Substitutions in a minibinder against a Pirellulales DUF2314 domain-containing protein

The target was a DUF2314 domain-containing protein from Pirellulales: MKPTALLSCLAIAFSVTGCKSNPETLVVGGYDEAEMASATDRAISEVDAFISDLISERSEHYAVKAPIEDGGVTEHFWLTGVSFSNNRFTGTIDNEPGIVSNVTMGQQYSLGKTEISDWMFIRDGKMHGNYTMRPLLATMPEAEANMYRQMFATP

The starting design was a 68-residue minibinder: MSEELRRLLRRIRRAYPYPITIWSDPDMGIIYIVLPPPADDEDYEKVKKILEDFAKEVEDEFKVRVVD

Predicted complex (target, then binder):
Amino acid sequence: MKPTALLSCLAIAFSVTGCKSNPETLVVGGYDEAEMASATDRAISEVDAFISDLISERSEHYAVKAPIEDGGVTEHFWLTGVSFSNNRFTGTIDNEPGIVSNVTMGQQYSLGKTEISDWMFIRDGKMHGNYTMRPLLATMPEAEANMYRQMFATP
Amino acid sequence: MSEELRRLLRRIRRAYPYPITIWSDPDMGIIYIVLPPPADDEDYEKVKKILEDFAKEVEDEFKVRVVD
Repeated sequence: MKPTALLSCLAIAFSVTGCKSNPETLVVGGYDEAEMASATDRAISEVDAFISDLISERSEHYAVKAPIEDGGVTEHFWLTGVSFSNNRFTGTIDNEPGIVSNVTMGQQYSLGKTEISDWMFIRDGKMHGNYTMRPLLATMPEAEANMYRQMFATP
Repeated sequence: MSEELRRLLRRIRRAYPYPITIWSDPDMGIIYIVLPPPADDEDYEKVKKILEDFAKEVEDEFKVRVVD
């Protein structure tokens, strides 16, 4: 069985793929900040369509990305098990914090629909959303970037 | 792995006391440490040196890429 790219890979990366010898890549400096801001703006502009899909349960593996700040560091987390009520998302922090100390993996977290930095779901084997991955593709070799582009439902 | 990253970030925070943004993508296996536009070249060079030293320490466990 092939797990979905985001949710299954997240679970595997934290609990199972951590047993693999594949090195993690640490990238410093960055990405084009204007492109990243544009990606987040795109995600927010489409959030009502995401909510409509979420409520209808038409797709799989819904997630929203939450920016969480602690002491001058902002860290972005995927939330899984997402629900939407009272104009807020609630979900479960699905990865171990790298530096912030005010949340933990497995913790429930809630935020307003315009406070997200991204969203995603899987439909027909393709990833919808996750627009903030696209600026990151420019920071990697083209062959590697092309593997991720094949996962996307839209450019 | 998280503990090594936390040690690195604490070293960066001591040398570069400005806001830092972290994006992680477990599917890609990549962690981005984003430095805002540098206050000056000296601050940027301190962080770059720290990362180069860290990269040597962990090159068997991490692939480290520094992007200007």

All structures and outcomes reported here were computed predictions, not measurements.

The p.Ile33Phe form of the binder was predicted to grip the target about as tightly as the starting design, which served as the template. The substitution put an aromatic ring in place of a branched aliphatic side chain in the binder's second strand. Neither form could be placed reliably on the target, so there were no contacts to compare, and the template was kept.

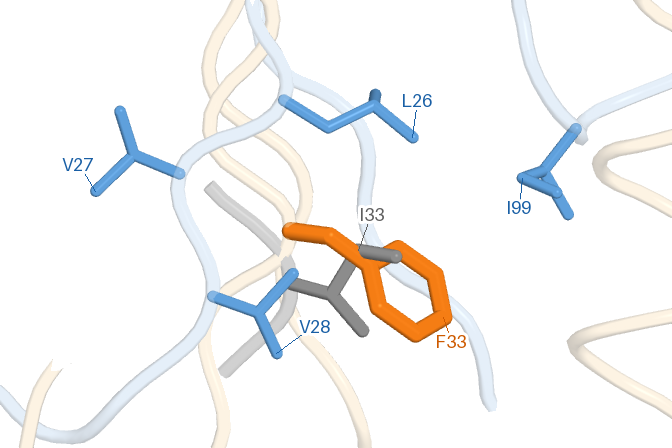
Close-up of p.Ile33Phe, with the old side chain in gray, the new one in orange and target Leu26, Val27, Val28 and Ile99 in blue. These views use one predicted model apiece and draw its polar contacts as dashes; only those that persist from model to model count as bonds in the text.

With p.Phe62Asn + p.Val66Glu in place, the binder was predicted to underperform the template. Hydrophobic residues in a loop and in the third strand became polar and charged, respectively. The binding mode was uncertain before and after, so contacts could not explain the loss, and the pair was dropped.

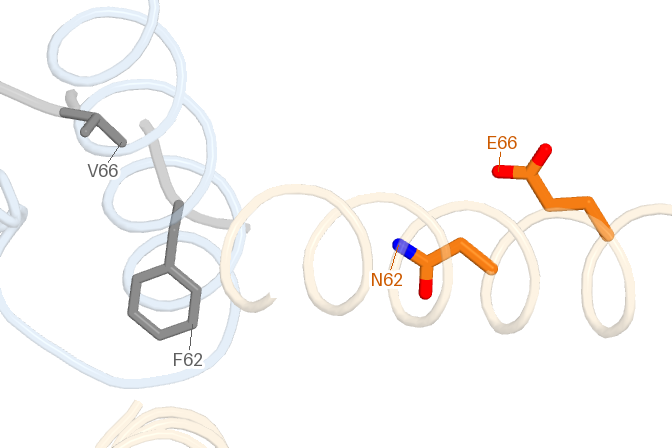
Close-up of p.Phe62Asn + p.Val66Glu, with the old binder laid onto the new pose and no target residue near enough to draw.

For the p.Gly29Ser mutant, the computed result was approximate parity with the template. Unlike the glycine form, it could be positioned on the target: binder Ser29, in the second strand, formed main-chain hydrogen bonds with target Glu24 and Thr25 and rested against that glutamate. These contacts brought no clear advantage, and glycine was retained.

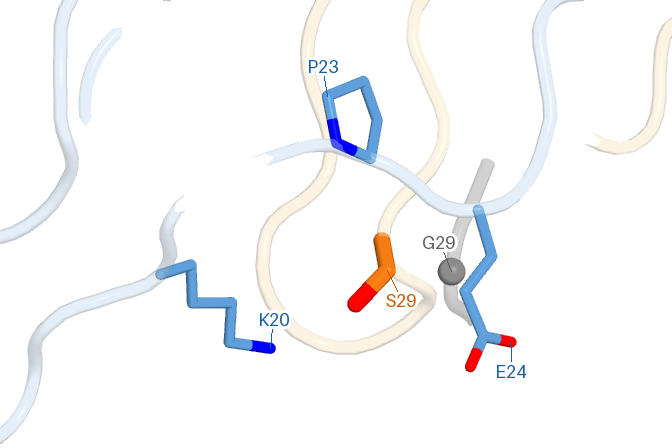
Close-up of p.Gly29Ser with target Lys20, Pro23 and Glu24.

The p.Arg6Glu + p.Pro19Arg substitutions were roughly neutral with respect to predicted affinity. One reversed a charge in the binder's first helix, and the other replaced a rigid loop residue with a flexible, positive one. Neither mutant nor template gave a dependable model of the complex, and the template stayed as it was.

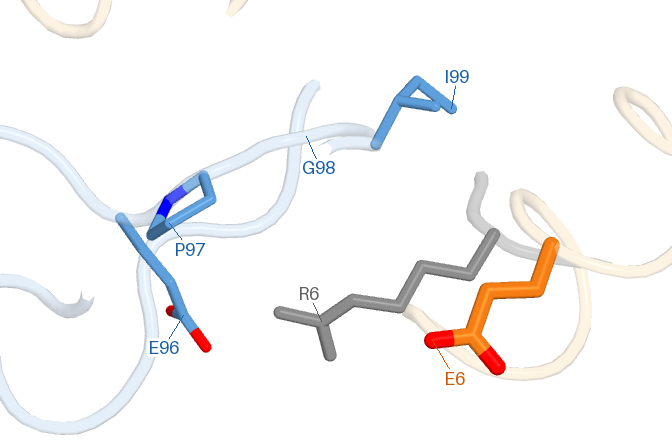
Close-up of p.Arg6Glu with target Glu96, Pro97, Gly98 and Ile99.

When p.Tyr32Phe + p.Ile33Leu was introduced into the template, predicted binding was greatly improved. The binder now took up a defined position, with its second strand running alongside a target strand. Binder Phe32 lay against target Val27, Met133, Leu136 and Met140, while binder Leu33 made main-chain hydrogen bonds with target Val27 and Gly29 and contacted target Val28. Removing the tyrosine hydroxyl plausibly suited this hydrophobic patch, since burying a polar group without a partner is costly, and leucine's different branching may have eased the fit between the strands. Neither substitution was tested alone, so the gain belonged to the pair. This mutant became the template.

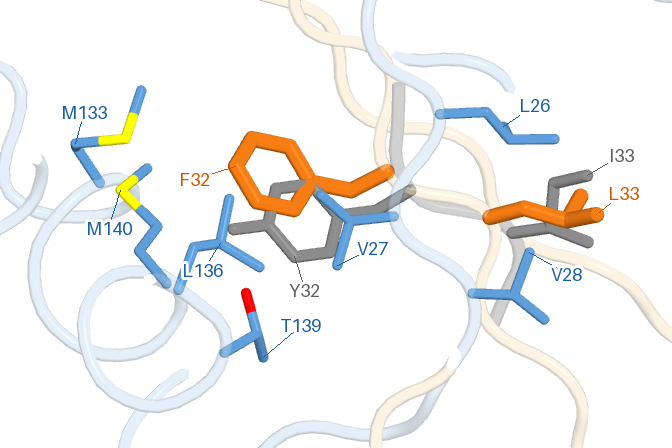
Close-up of p.Tyr32Phe + p.Ile33Leu with target Val27, Val28, Met133, Leu136 and Met140.

The p.Arg6Ala form was predicted to hold the target less tightly than the new template. Binder Arg6 had reached from the first helix to hydrogen-bond with the backbone of target Pro97, whereas alanine only grazed target Gly98. Contact between binder Arg65 and target Pro141 also disappeared. A long hydrogen-bond donor thus seemed useful beside this target loop once the binder had a defined position, and arginine was kept.

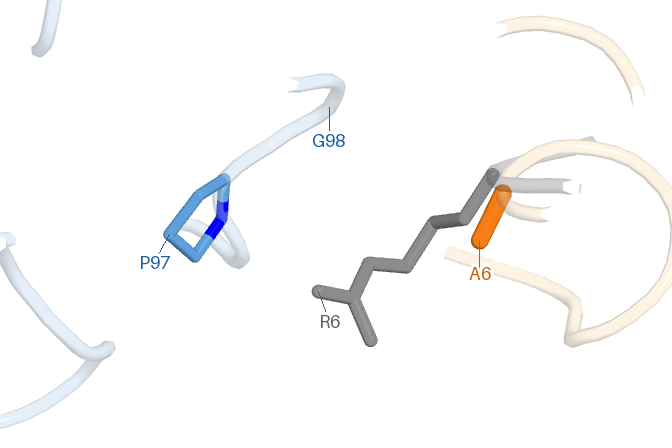
Close-up of p.Arg6Ala with target Pro97 and Gly98.

With p.Trp23Leu + p.Lys63Ile in place, the binder fell far short of the template in predicted binding, and its position on the target became uncertain. In the first strand, binder Trp23 had hydrogen-bonded to target Tyr31 and nestled among target Tyr31, Met36, Lys65, His76, Ser117, Thr132 and Leu136. In the third strand, binder Lys63 had paired its backbone with target Glu24 and Leu26 and leaned on target Thr25. Leucine was probably a poor filler for a site that held a broad aromatic ring, although the change at position 63 may also have contributed. Both substitutions were discarded.

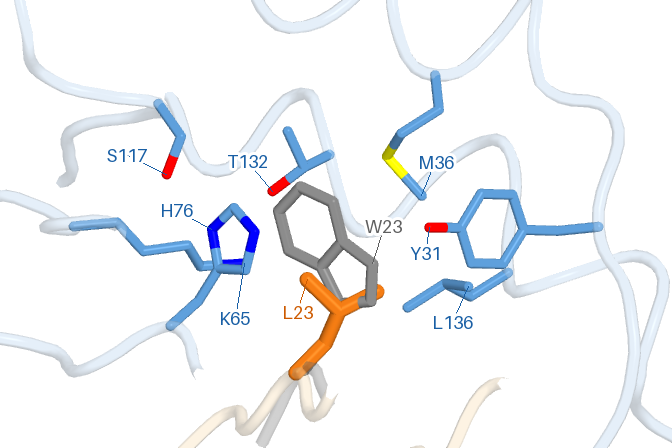
Close-up of p.Trp23Leu with target Tyr31, Met36, Lys65, His76, Ser117, Thr132 and Leu136.

For the p.Met1Gln + p.Leu33Ala mutant, the computed result was a large loss relative to the template. Binder Met1 had rested on target Gly98, and binder Leu33 had lain against target Val28 while bonding to the backbone on either side of it. The mutant had no reliable binding mode and was set aside. Alanine can make the same backbone bonds but offers less hydrophobic surface and favors strands less, which may explain the loss, though the effect of replacing Met1 was not separated.

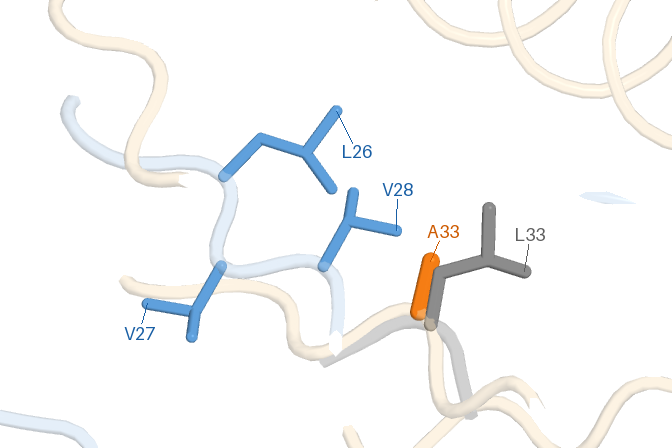
Close-up of p.Leu33Ala with target Leu26, Val27 and Val28.

The p.Ile22Gln substitution was about neutral for predicted affinity. Like isoleucine, glutamine at this first-strand position paired with the backbone of target Thr74 and His76 and contacted target Glu75 and Ile99. It added hydrogen bonds to target Glu75 and the Ile99 backbone, and binder Arg13 shifted from target Gly71 to a salt bridge with target Asp70. However, binder Leu9 lost contact with target Ile99, and binder Ile20 lost its backbone bond to target Gly72. The gains and losses apparently cancelled, and isoleucine stayed.

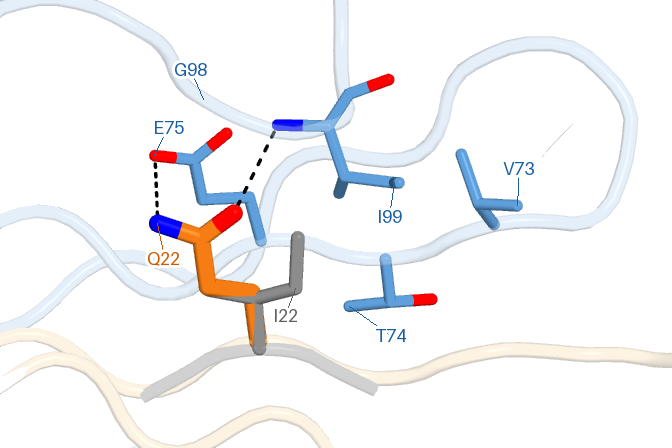
Close-up of p.Ile22Gln with target Val73, Thr74, Glu75, Gly98 and Ile99.

When p.Asp25Glu was introduced, modelled binding improved over the template. Binder Asp25, in the first strand, had touched target Met133 and hydrogen-bonded to target Tyr148. Glutamate kept the methionine contact and exchanged the tyrosine bond for a salt bridge with target Lys65 and a hydrogen bond to target Trp78. Because the charge was unchanged, the extra methylene probably helped by bringing the carboxylate within reach of these partners. Elsewhere, binder Met28 gained contact with target Met127, and binder Leu35 gained a backbone bond to target Gly29. The apparent costs were that binder Asp27 approached the like-charged target Asp94 and binder Ser24 lost its hydrogen bond to target Asn95. This mutant became the template.

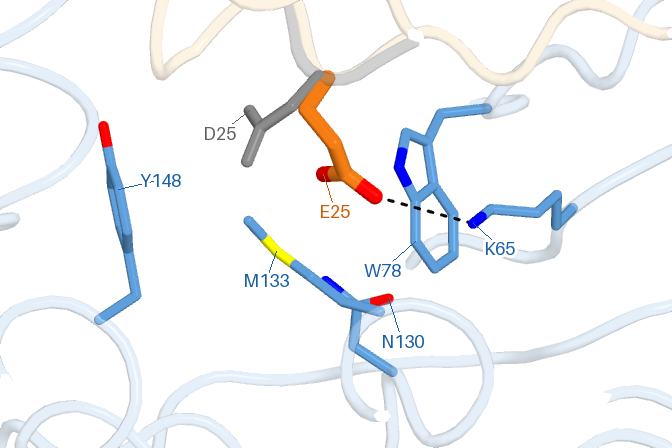
Close-up of p.Asp25Glu with target Lys65, Trp78, Asn130, Met133 and Tyr148.

The p.Ile20Val + p.Glu61Ile form was predicted to grip the target less tightly than this template. Binder Val20 preserved the first strand's backbone bonds to target Gly72 and Thr74 and added contact with target Val73. Binder loop residue 61 stayed peripheral, brushing target Asn22, Pro23 and Glu24 as glutamate and target Ser15 and Pro23 as isoleucine. The contacts did not account for the loss, and neither substitution was kept.

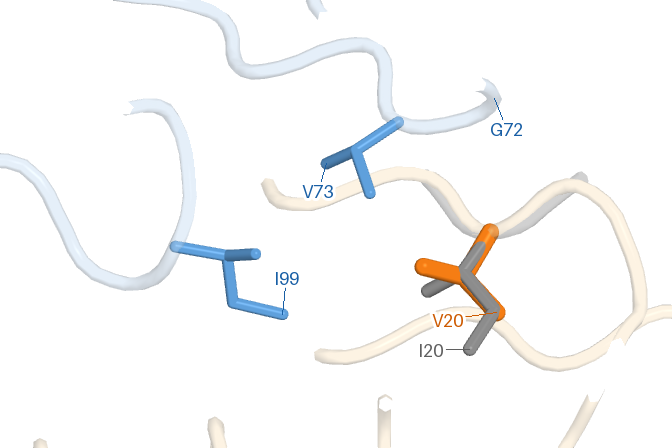
Close-up of p.Ile20Val with target Gly72, Val73 and Ile99.

With p.Pro19Leu in place, the binder was predicted to underperform the template by a wide margin. Binder Pro19 had only skimmed target Gly72, and leucine made fuller contact with it, while binder Met28 parted from target Met127. These small changes did not explain so large a loss. Proline, which was retained, may help shape the loop leading into the first strand.

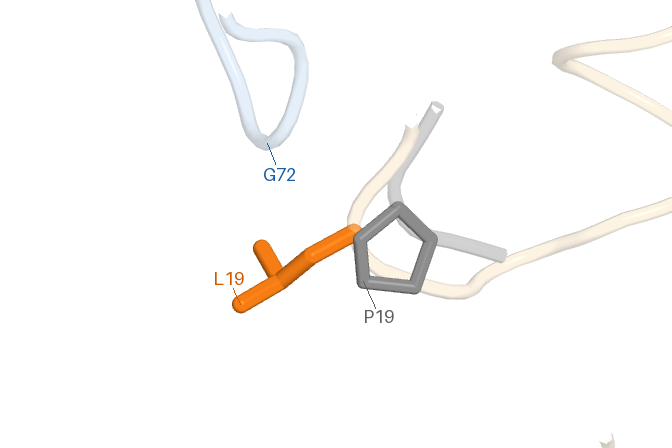
Close-up of p.Pro19Leu with target Gly72.

For the p.Ile31Val + p.Val66Ile mutant, computed binding was about level with the template. Either residue at binder position 31 paired with the backbone of target Thr25 and Val27 and lay against target Leu26, and either at position 66 scarcely reached target Val28. Binder Ile30 gained contact with target Thr25. These conservative exchanges seemed to be tolerated because the strand pairing survived, but they were not carried forward.

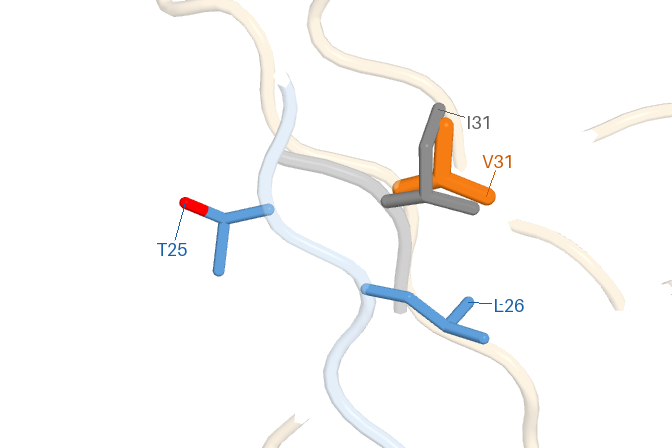
Close-up of p.Ile31Val with target Thr25 and Leu26.

The p.Met1Leu + p.Ile22Thr substitutions reduced predicted affinity. Binder Leu1 still rested on target Gly98 and added a hydrogen bond from its backbone to target Glu24. Binder Thr22 kept the strand pairing and the contact with target Ile99 but no longer touched target Glu75. Binder Arg13 traded its packing against target Ile99 for polar bonds to target Asp70 and the Ile99 backbone, while binder Ile20 and Met28 lost their links to target Gly72 and Met127, respectively. Isoleucine and glutamine had both reached target Glu75, so threonine may have been too short, although its effect was not isolated. The template was unchanged.

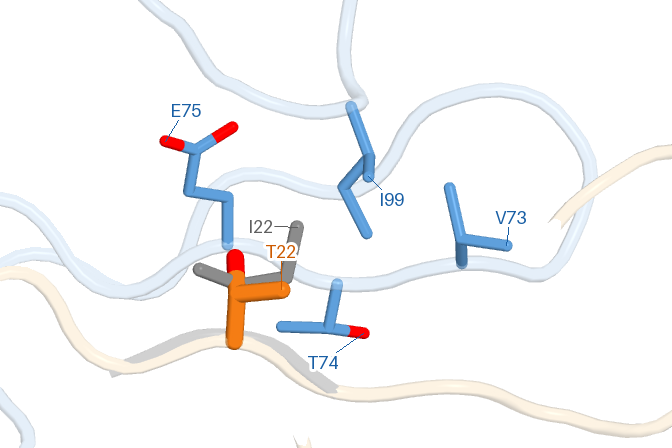
Close-up of p.Ile22Thr with target Val73, Thr74, Glu75 and Ile99.

When p.Trp23Phe was introduced, predicted binding was left essentially unchanged. Binder Phe23 gave up the hydrogen bond to target Tyr31 and the contacts with target Lys65 and Thr132, but still sat against target Tyr31, Met36, His76 and Leu136. This suggested that aromatic packing mattered more here than the indole hydrogen bond, consistent with the earlier loss in the mutant carrying leucine. Tryptophan was kept.

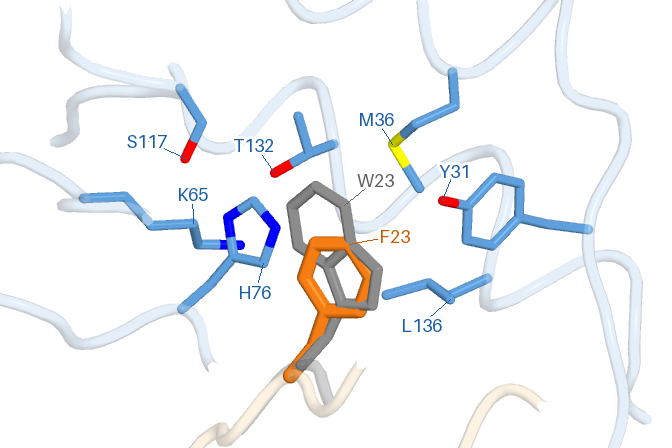
Close-up of p.Trp23Phe with target Tyr31, Met36, Lys65, His76, Ser117, Thr132 and Leu136.

The p.Leu5Phe + p.Leu8Val form was predicted to hold the target about as tightly as the template. In the first helix, binder Phe5 kept leucine's contacts with target Glu24 and Leu26 and added target Thr25, while binder residue 8 remained at the fringe of target Leu26. Binder Met28 again lost contact with target Met127, which suggested that this contact was not decisive. The pair was not adopted.

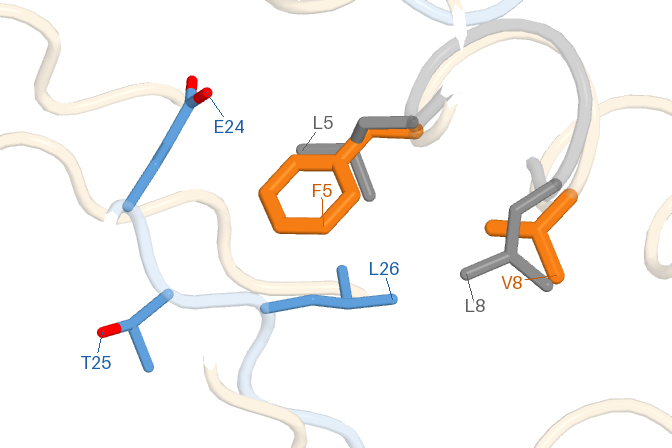
Close-up of p.Leu5Phe + p.Leu8Val with target Glu24, Thr25 and Leu26.

The best design overall carried p.Asp25Glu + p.Tyr32Phe + p.Ile33Leu. It had a confidently modelled interface and was predicted to bind far better than the starting design.

Its sequence was: MSEELRRLLRRIRRAYPYPITIWSEPDMGIIFLVLPPPADDEDYEKVKKILEDFAKEVEDEFKVRVVD

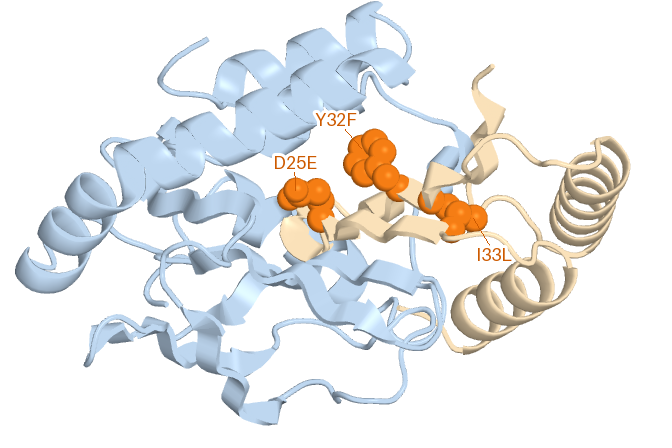
The whole final complex, with the target in pale blue, the binder in pale orange and the side chains that differ from the start as orange spheres.

Taken together, the predictions favored a binder that paired its backbone with the target's strands: binder residues 20 and 22 along target Gly72 to His76, and the binder's second and third strands along target Glu24 to Gly29. On this framework they favored binder Phe32 together with Leu33, giving a nonpolar ring for the patch of target Val27, Leu136 and Met140 and a sizeable aliphatic side chain against target Val28. They also favored glutamate over aspartate at binder position 25, within reach of target Lys65 and Trp78, and an aromatic residue, tryptophan or phenylalanine, at binder position 23. Binder Arg6, which formed a salt bridge with target Glu96 in the final model, and binder Pro19 were worth preserving, while position 22 accepted isoleucine or glutamine and positions 5, 8, 31 and 66 tolerated the hydrophobic exchanges tried. The predictions argued against alanine at binder position 6 and leucine at 19. Less certainly, because each was tested alongside another substitution, they also argued against leucine at 23, alanine at 33 and threonine at 22, all of which shrank a side chain that lay against the target.